# Shaping a nanobody against precorrin-2 dehydrogenase

The target is precorrin-2 dehydrogenase from Armatimonadota: MAPLYPIGLRVRGRRCVVVGGGAVGERRVRALLEAGADVGVVAPRVTDTLSDLIHDGDAAHINAAFRPEHLDGAFLVIAATDRPDVNREVVRSARARGVLASLAARADGEEEEAGDFVTMAAVRRGDLLLALTTGGAGPALSARLKREMEKQFGTEWGSYVALLGEMRELVKQRYAGEPERATALRRLAAADGVRDRIAAGDAEGARAEALSCLS

The starting nanobody is: QVQLQESGGGLVQAGGSLRLSCAASGNTDNIRMMGWYRQAPGKEREFVAGISKSGFINYADSVKGRFTISRDNAKNTVYLQMNSLKPEDTAVYYCAVRLYGSSGSGRRYDYWGQGTQVTVSS

Computed backbone of the complex, before any changes:
Amino acid sequence: MAPLYPIGLRVRGRRCVVVGGGAVGERRVRALLEAGADVGVVAPRVTDTLSDLIHDGDAAHINAAFRPEHLDGAFLVIAATDRPDVNREVVRSARARGVLASLAARADGEEEEAGDFVTMAAVRRGDLLLALTTGGAGPALSARLKREMEKQFGTEWGSYVALLGEMRELVKQRYAGEPERATALRRLAAADGVRDRIAAGDAEGARAEALSCLS
Amino acid sequence: QVQLQESGGGLVQAGGSLRLSCAASGNTDNIRMMGWYRQAPGKEREFVAGISKSGFINYADSVKGRFTISRDNAKNTVYLQMNSLKPEDTAVYYCAVRLYGSSGSGRRYDYWGQGTQVTVSS
């Protein structure tokens, strides 16, 4: 399989289609909704969780088997059915329309024709996003590595990244030139004590230490 | 802040039609979903129809085939065309919007209109 180019894709407000209403489809829908996409699910049946999302108005449901016109106006599509023939038709139809396509891999290591992109295992801590793929080594390795990243990057990272973002705005106001801003930002990013204080529940001390890095 | 103003309610005979409108004002750049709910006397508020910015549409089963939702993104206005009205459609109809970033955070809709009465007589 050709190498992947890693990107963060902005899907907010974009029309995204998930074909398949099972567990794989559900996970893809939830991830797209978390990223702010306008999501439609194409499936004759959906999980209970998807049904709740649809009735709550979070996602739309096209209660039908896949047809190529379901991709009209779509930015991307994820083929997430348990039928390889349907998934191939989704990818082919997307290519014909210039719609970005991903083929969700089956958990049992089934190899499938690549679309334009893959979905990755991800760890979120506020604005911090860590994403990984193992290039077909299997979901067990991806799940293990995700767990290791979750342990290394604890929940304090969300507040830490947010605080550093706030301090970056102060650096822009405080320092006129790019070399001075770069120096202050490197010092701030190297100050492990800020994150340690957040982890200890000392938000005020963390802020004070971050501010001292700007002097 | 988003403000919502419904209009178009009224009294109509069974089998008749009404068209509801809801205009959004204020910070409208963040609106993802626009929709309609209704509440009959003594009943809980229920979903009627919703439409996303990109045009995905959901309907409650009780109104499919009779009601049509549409949206004008340039005017930040959502419409509900109600045909073949029945006495059981009698309710206060509320416009609602959901902003980006609220999905999965525990709220279904972020802002609500004051409601417009629809009465369908036998």

The site on the target spans neighbouring strands carrying Arg15, Asp38 and Ala60. It is flanked by a loop bearing Arg12 and by an acidic stretch, including Asp56 and Asp58, where a helix runs into a loop. Numbering is sequential along each chain and follows no antibody scheme.

All structures and effects on binding here are computed estimates, and none has been measured. Each trial modifies the template, meaning the best design so far.

## Trial 1: Phe56Glu

If the binder acquires Phe56Glu, the complex is predicted to be far less stable. In CDR2, Phe56 lies across target Arg15, Asp38, Val39, Gly40 and Ala60, whereas the glutamate variant cannot be placed reliably. It probably sacrifices aromatic packing while bringing negative charge near Asp38.

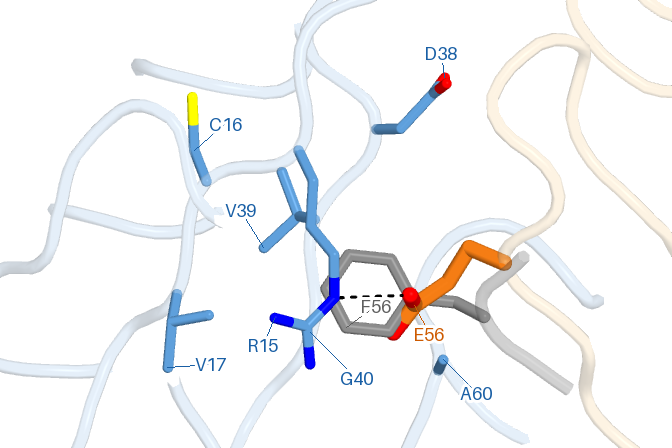
Phe56Glu, with the old side chain gray, the new one orange, and target residues, including Arg15, Asp38 and Ala60, blue. Here and below, any dashes link polar atoms that lie close in one sampled model; the description keeps to bonds found in a majority of the models.

## Trial 2: Asp110Thr

Modelled engagement of the target by the Asp110Thr variant is essentially unchanged. Neither side chain at this CDR3 position holds a lasting contact with the target, and the template keeps aspartate.

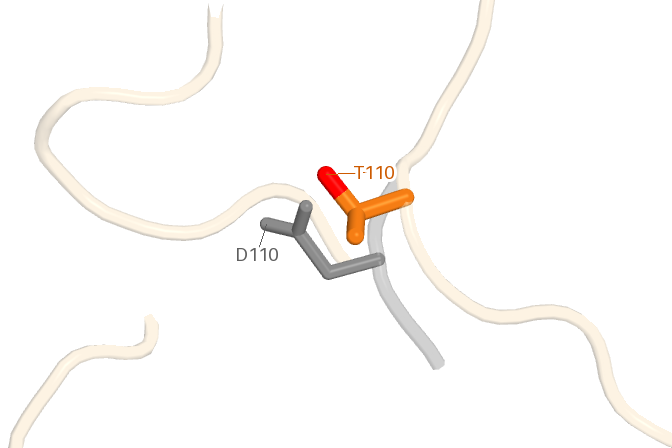
Asp110Thr, with no target residue close enough to draw.

## Trial 3: Ser54Tyr

With Ser54Tyr applied, predicted binding is greatly reduced. Ser54 in CDR2 nestles against target Arg15 and Asp38, hydrogen bonding to both through its backbone and to Asp38 through its hydroxyl. The variant has no convincing binding mode, suggesting that this snug spot cannot take a ring.

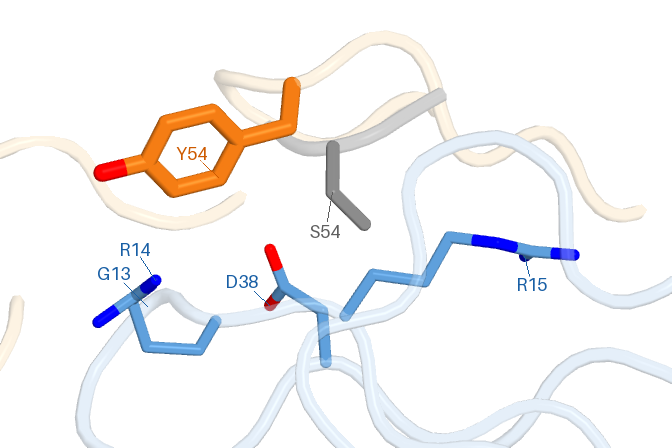
Ser54Tyr beside target Arg15 and Asp38.

## Trial 4: Arg32Glu

Given Arg32Glu, the complex is expected to be less stable. Arg32 in CDR1 forms a salt bridge with target Asp58 and hydrogen bonds to its backbone. Glutamate instead sits near target Asp38, where repulsion is a likely cost, and binder Lys53 loses its backbone hydrogen bond to that aspartate.

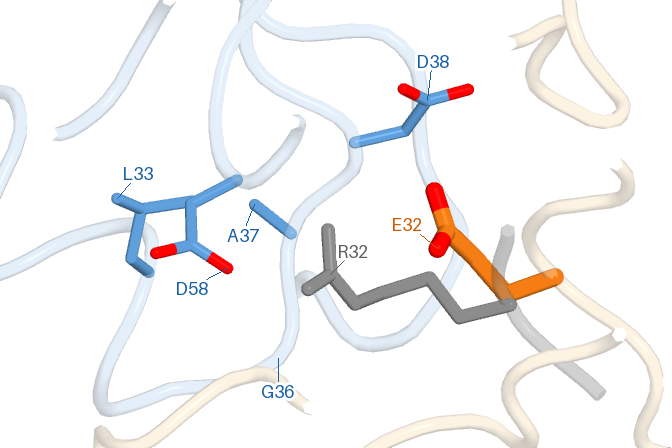
Arg32Glu with target Asp38 and Asp58.

## Trial 5: Arg98Met and Tyr100Arg

Predicted engagement wanes sharply in the variant carrying Arg98Met and Tyr100Arg. In the template's CDR3, Arg98 pairs with target Asp58, and Tyr100 rests on target Arg12, Gly13 and Gly36. No dependable complex emerges afterwards. Methionine cannot form the ion pair, and the new arginine may repel Arg12, but their effects cannot be separated.

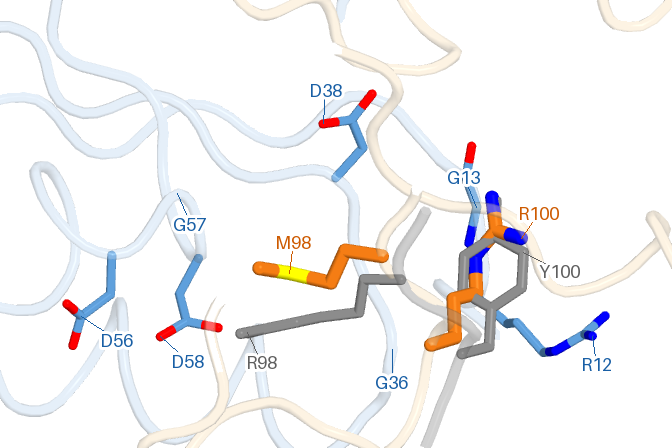
Arg98Met and Tyr100Arg with target Arg12, Gly13, Gly36 and Asp58.

## Trial 6: Asn58Leu

With Asn58Leu in place, computed binding is reduced. The binder's Asn58, in CDR2, hydrogen bonds to the target backbone at Ile54, Ala59 and His61 and leans on Ala60. Leucine leaves the docking uncertain, perhaps because a bulkier, nonpolar group suits this polar backbone poorly.

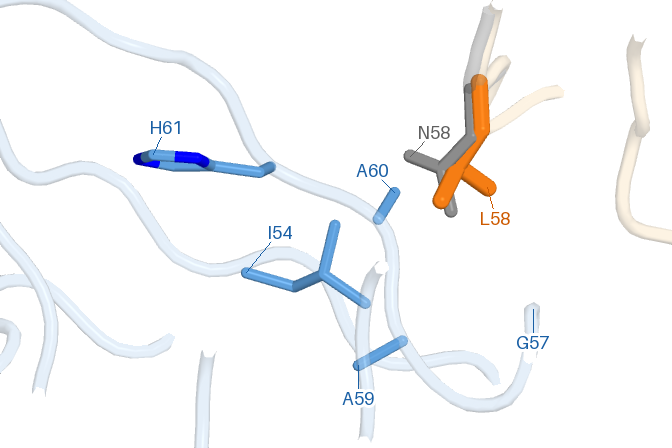
Asn58Leu with target Ile54, Ala59, Ala60 and His61.

## Trial 7: Lys53Tyr and Ser54Asp

If the binder takes on Lys53Tyr and Ser54Asp, the modelled complex is much less stable. Both original CDR2 residues make backbone hydrogen bonds to target Asp38, and the variant finds no trustworthy fit. An aspartate facing Asp38 is a plausible culprit, though the tyrosine may contribute.

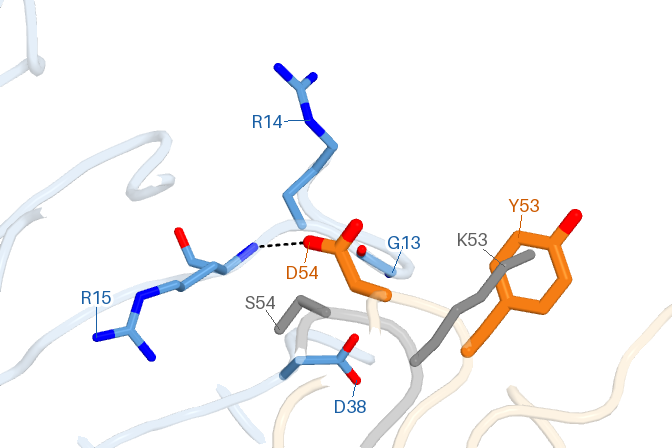
Lys53Tyr and Ser54Asp near target Arg15 and Asp38.

## Trial 8: Phe56His

Engagement by the Phe56His variant is predicted to fall steeply. Phenylalanine's packing across the target strands gives way to an unresolved arrangement. Histidine is aromatic but smaller and more polar, so a ring alone seems insufficient.

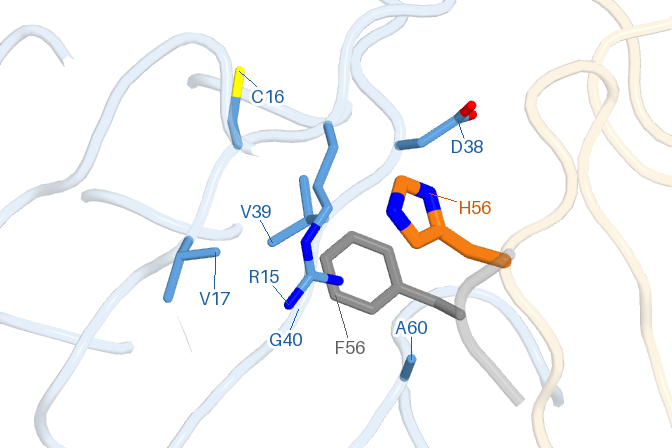
Phe56His with target Arg15, Asp38, Val39, Gly40 and Ala60.

## Trial 9: Ser54Thr and Arg98Lys

With Ser54Thr and Arg98Lys applied, predicted binding is enhanced. Thr54 preserves serine's contacts and adds a side-chain hydrogen bond to target Arg15. Lys98 keeps the salt bridge to target Asp58 and gains a hydrogen bond to the backbone of Asp56. Binder Phe56 also reaches target Val17 and Ile62, although binder Lys53 and Asn58 let go of target Asp38 and Ala59, respectively.

Both substitutions conserve the existing chemistry while adjusting its geometry, and neither can be credited alone. Both enter the template.

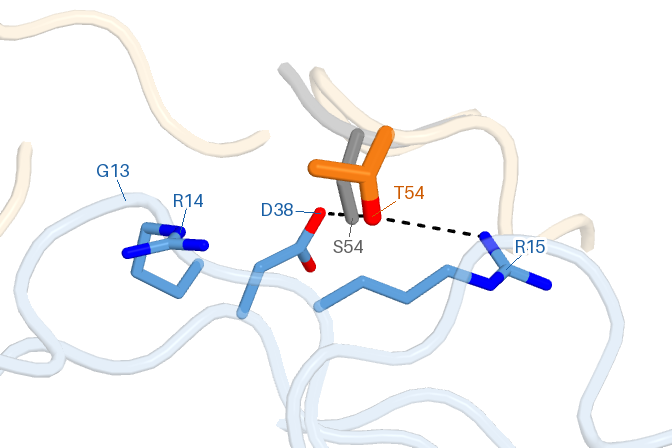
Ser54Thr beside target Arg15 and Asp38.

## Trial 10: Asp110Thr

When this template acquires Asp110Thr, the complex is predicted to be more stable. Position 110 still makes no persistent target contact. Elsewhere, the binder's framework engages: Tyr37 hydrogen bonds to the backbone of target Asp56, and Phe47 meets target His55. Binder Phe56 relinquishes target Val17 and Ile62, and binder Tyr109 leaves target Gly57.

The effect is presumably indirect, and the contacts do not explain why the same substitution was neutral earlier. Thr110 is carried forward.

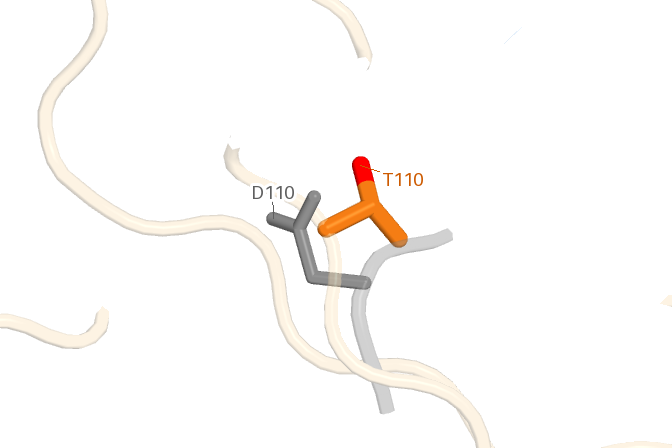
Asp110Thr, with no target residue within drawing distance.

## Trial 11: Arg32Asn

Modelled engagement intensifies in the Arg32Asn variant. Position 32 gives up its bonds to target Asp58 and settles against target Asp38. In CDR3, Ser102 gains contacts with target Leu33 and Glu34, and Arg108 hydrogen bonds to the backbone of target Ala37.

The old salt bridge thus appears dispensable, and a neutral amide probably suits the neighbourhood of Asp38 where glutamate does not. Asn32 joins the template.

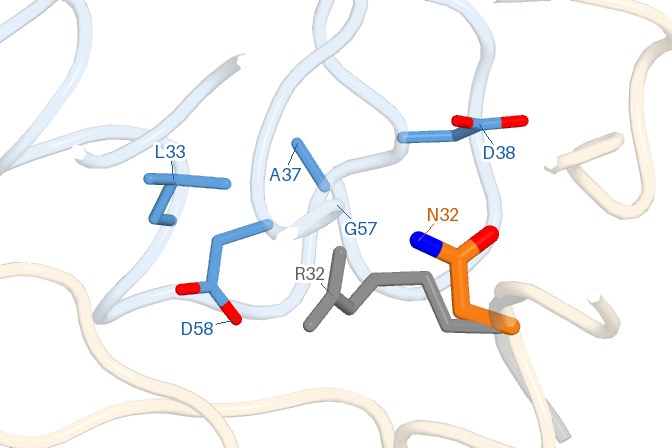
Arg32Asn with target Leu33, Ala37, Asp38 and Asp58.

## Trial 12: Arg107Lys

With Arg107Lys applied, expected binding is roughly maintained. Lysine at this CDR3 position retains the salt bridge to target Asp56 but loses arginine's packing against target Leu53, suggesting that this packing adds little. The template keeps arginine.

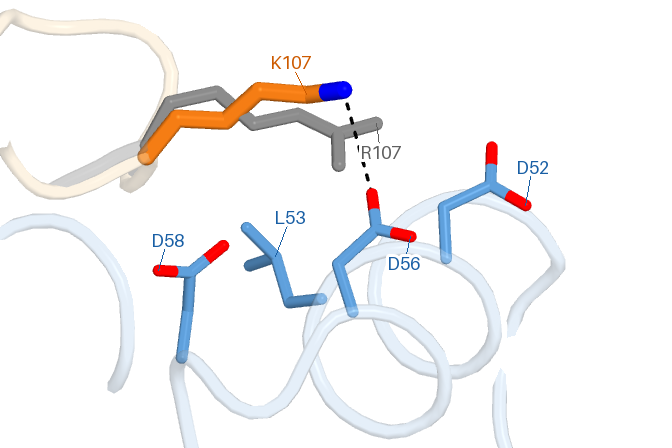
Arg107Lys near target Leu53 and Asp56.

## Trial 13: Asn58Asp

Should the binder acquire Asn58Asp, the computed complex is about as stable as before. Asparagine's hydrogen bonds to the backbone of target Ala59 and His61 are replaced by packing against His61. New contacts, including binder Met33 with target Ala60 and binder Phe56 with target Ile62, may compensate.

Set beside leucine, this suggests that compact size and polarity matter more than those particular bonds. Asparagine stays.

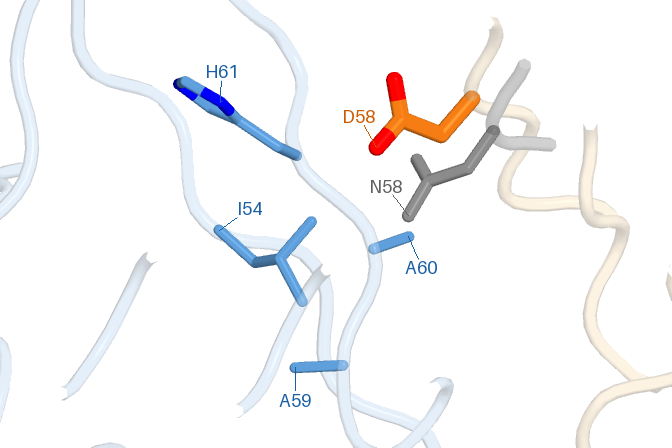
Asn58Asp with target Ala59, Ala60 and His61.

## Trial 14: Phe56His

On the current template, predicted engagement by the Phe56His variant drops sharply. Histidine hydrogen bonds to target Arg15 and Asp38 but loses phenylalanine's packing against Asp38, Val39 and Gly40. Binder Thr54 also loses its hold on Arg15. The new polar bonds apparently cannot repay those losses.

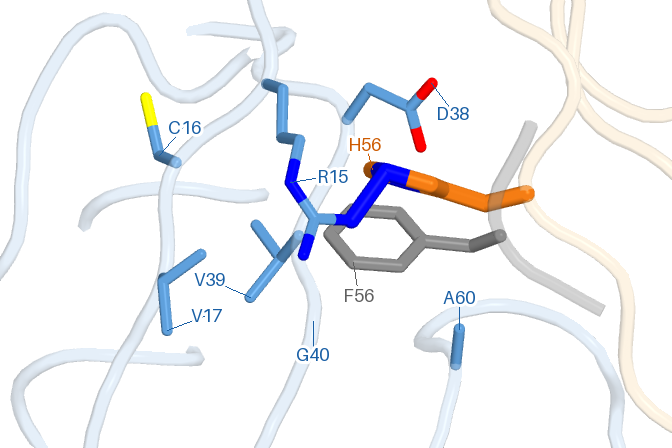
Phe56His among target Arg15, Asp38, Val39, Gly40 and Ala60.

## Trial 15: Asp29Leu and Met33Ala

With Asp29Leu and Met33Ala in CDR1, modelled binding is reduced. Position 29 has no stable target contact either way, while Ala33 only grazes target Gly57, on which methionine rests. Binder Phe47 also loses Gly57, and binder Lys98 no longer packs against target Asp58. Shortening Met33 may loosen this patch, but Leu29 could share the blame. Neither is kept.

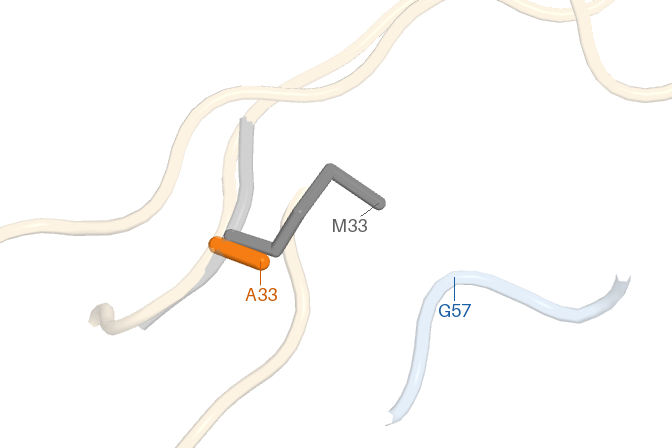
Met33Ala beside target Gly57.

## The final design and what the target wants

The best design carries Arg32Asn, Ser54Thr, Arg98Lys and Asp110Thr. It is predicted to bind far better than the starting nanobody, through a confidently modelled interface.

Its sequence is: QVQLQESGGGLVQAGGSLRLSCAASGNTDNINMMGWYRQAPGKEREFVAGISKTGFINYADSVKGRFTISRDNAKNTVYLQMNSLKPEDTAVYYCAVKLYGSSGSGRRYTYWGQGTQVTVSS

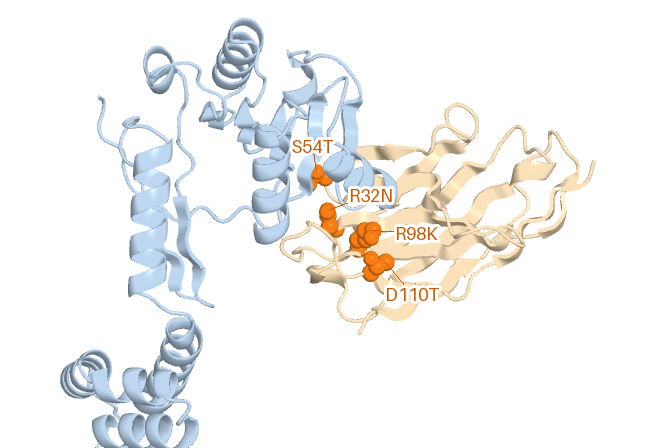
The final complex, with the target pale blue, the binder pale orange, and side chains that differ from the start as orange spheres.

The predictions favor a CDR2 fitted closely to the target strands. That means a hydrophobic phenyl ring at binder position 56, a small hydroxyl side chain at 54 against target Arg15 and Asp38, and a compact polar residue at binder position 58. In CDR1, neutral asparagine is the best of the residues tried at 32.

Toward target Asp58 and Asp56, the favored design presents positive charges at binder positions 98 and 107, with arginine or lysine serving at 107. Binder Met33, Tyr37, Phe47 and Tyr100 extend the interface, though none is tested alone, and Thr110 appears to help indirectly in a suitable background.

The predictions argue against acidic side chains facing target Asp38, bulk at binder position 54, polar replacements at 56 and leucine at 58. They also disfavor removing the binder's charge at 98 together with its ring at 100.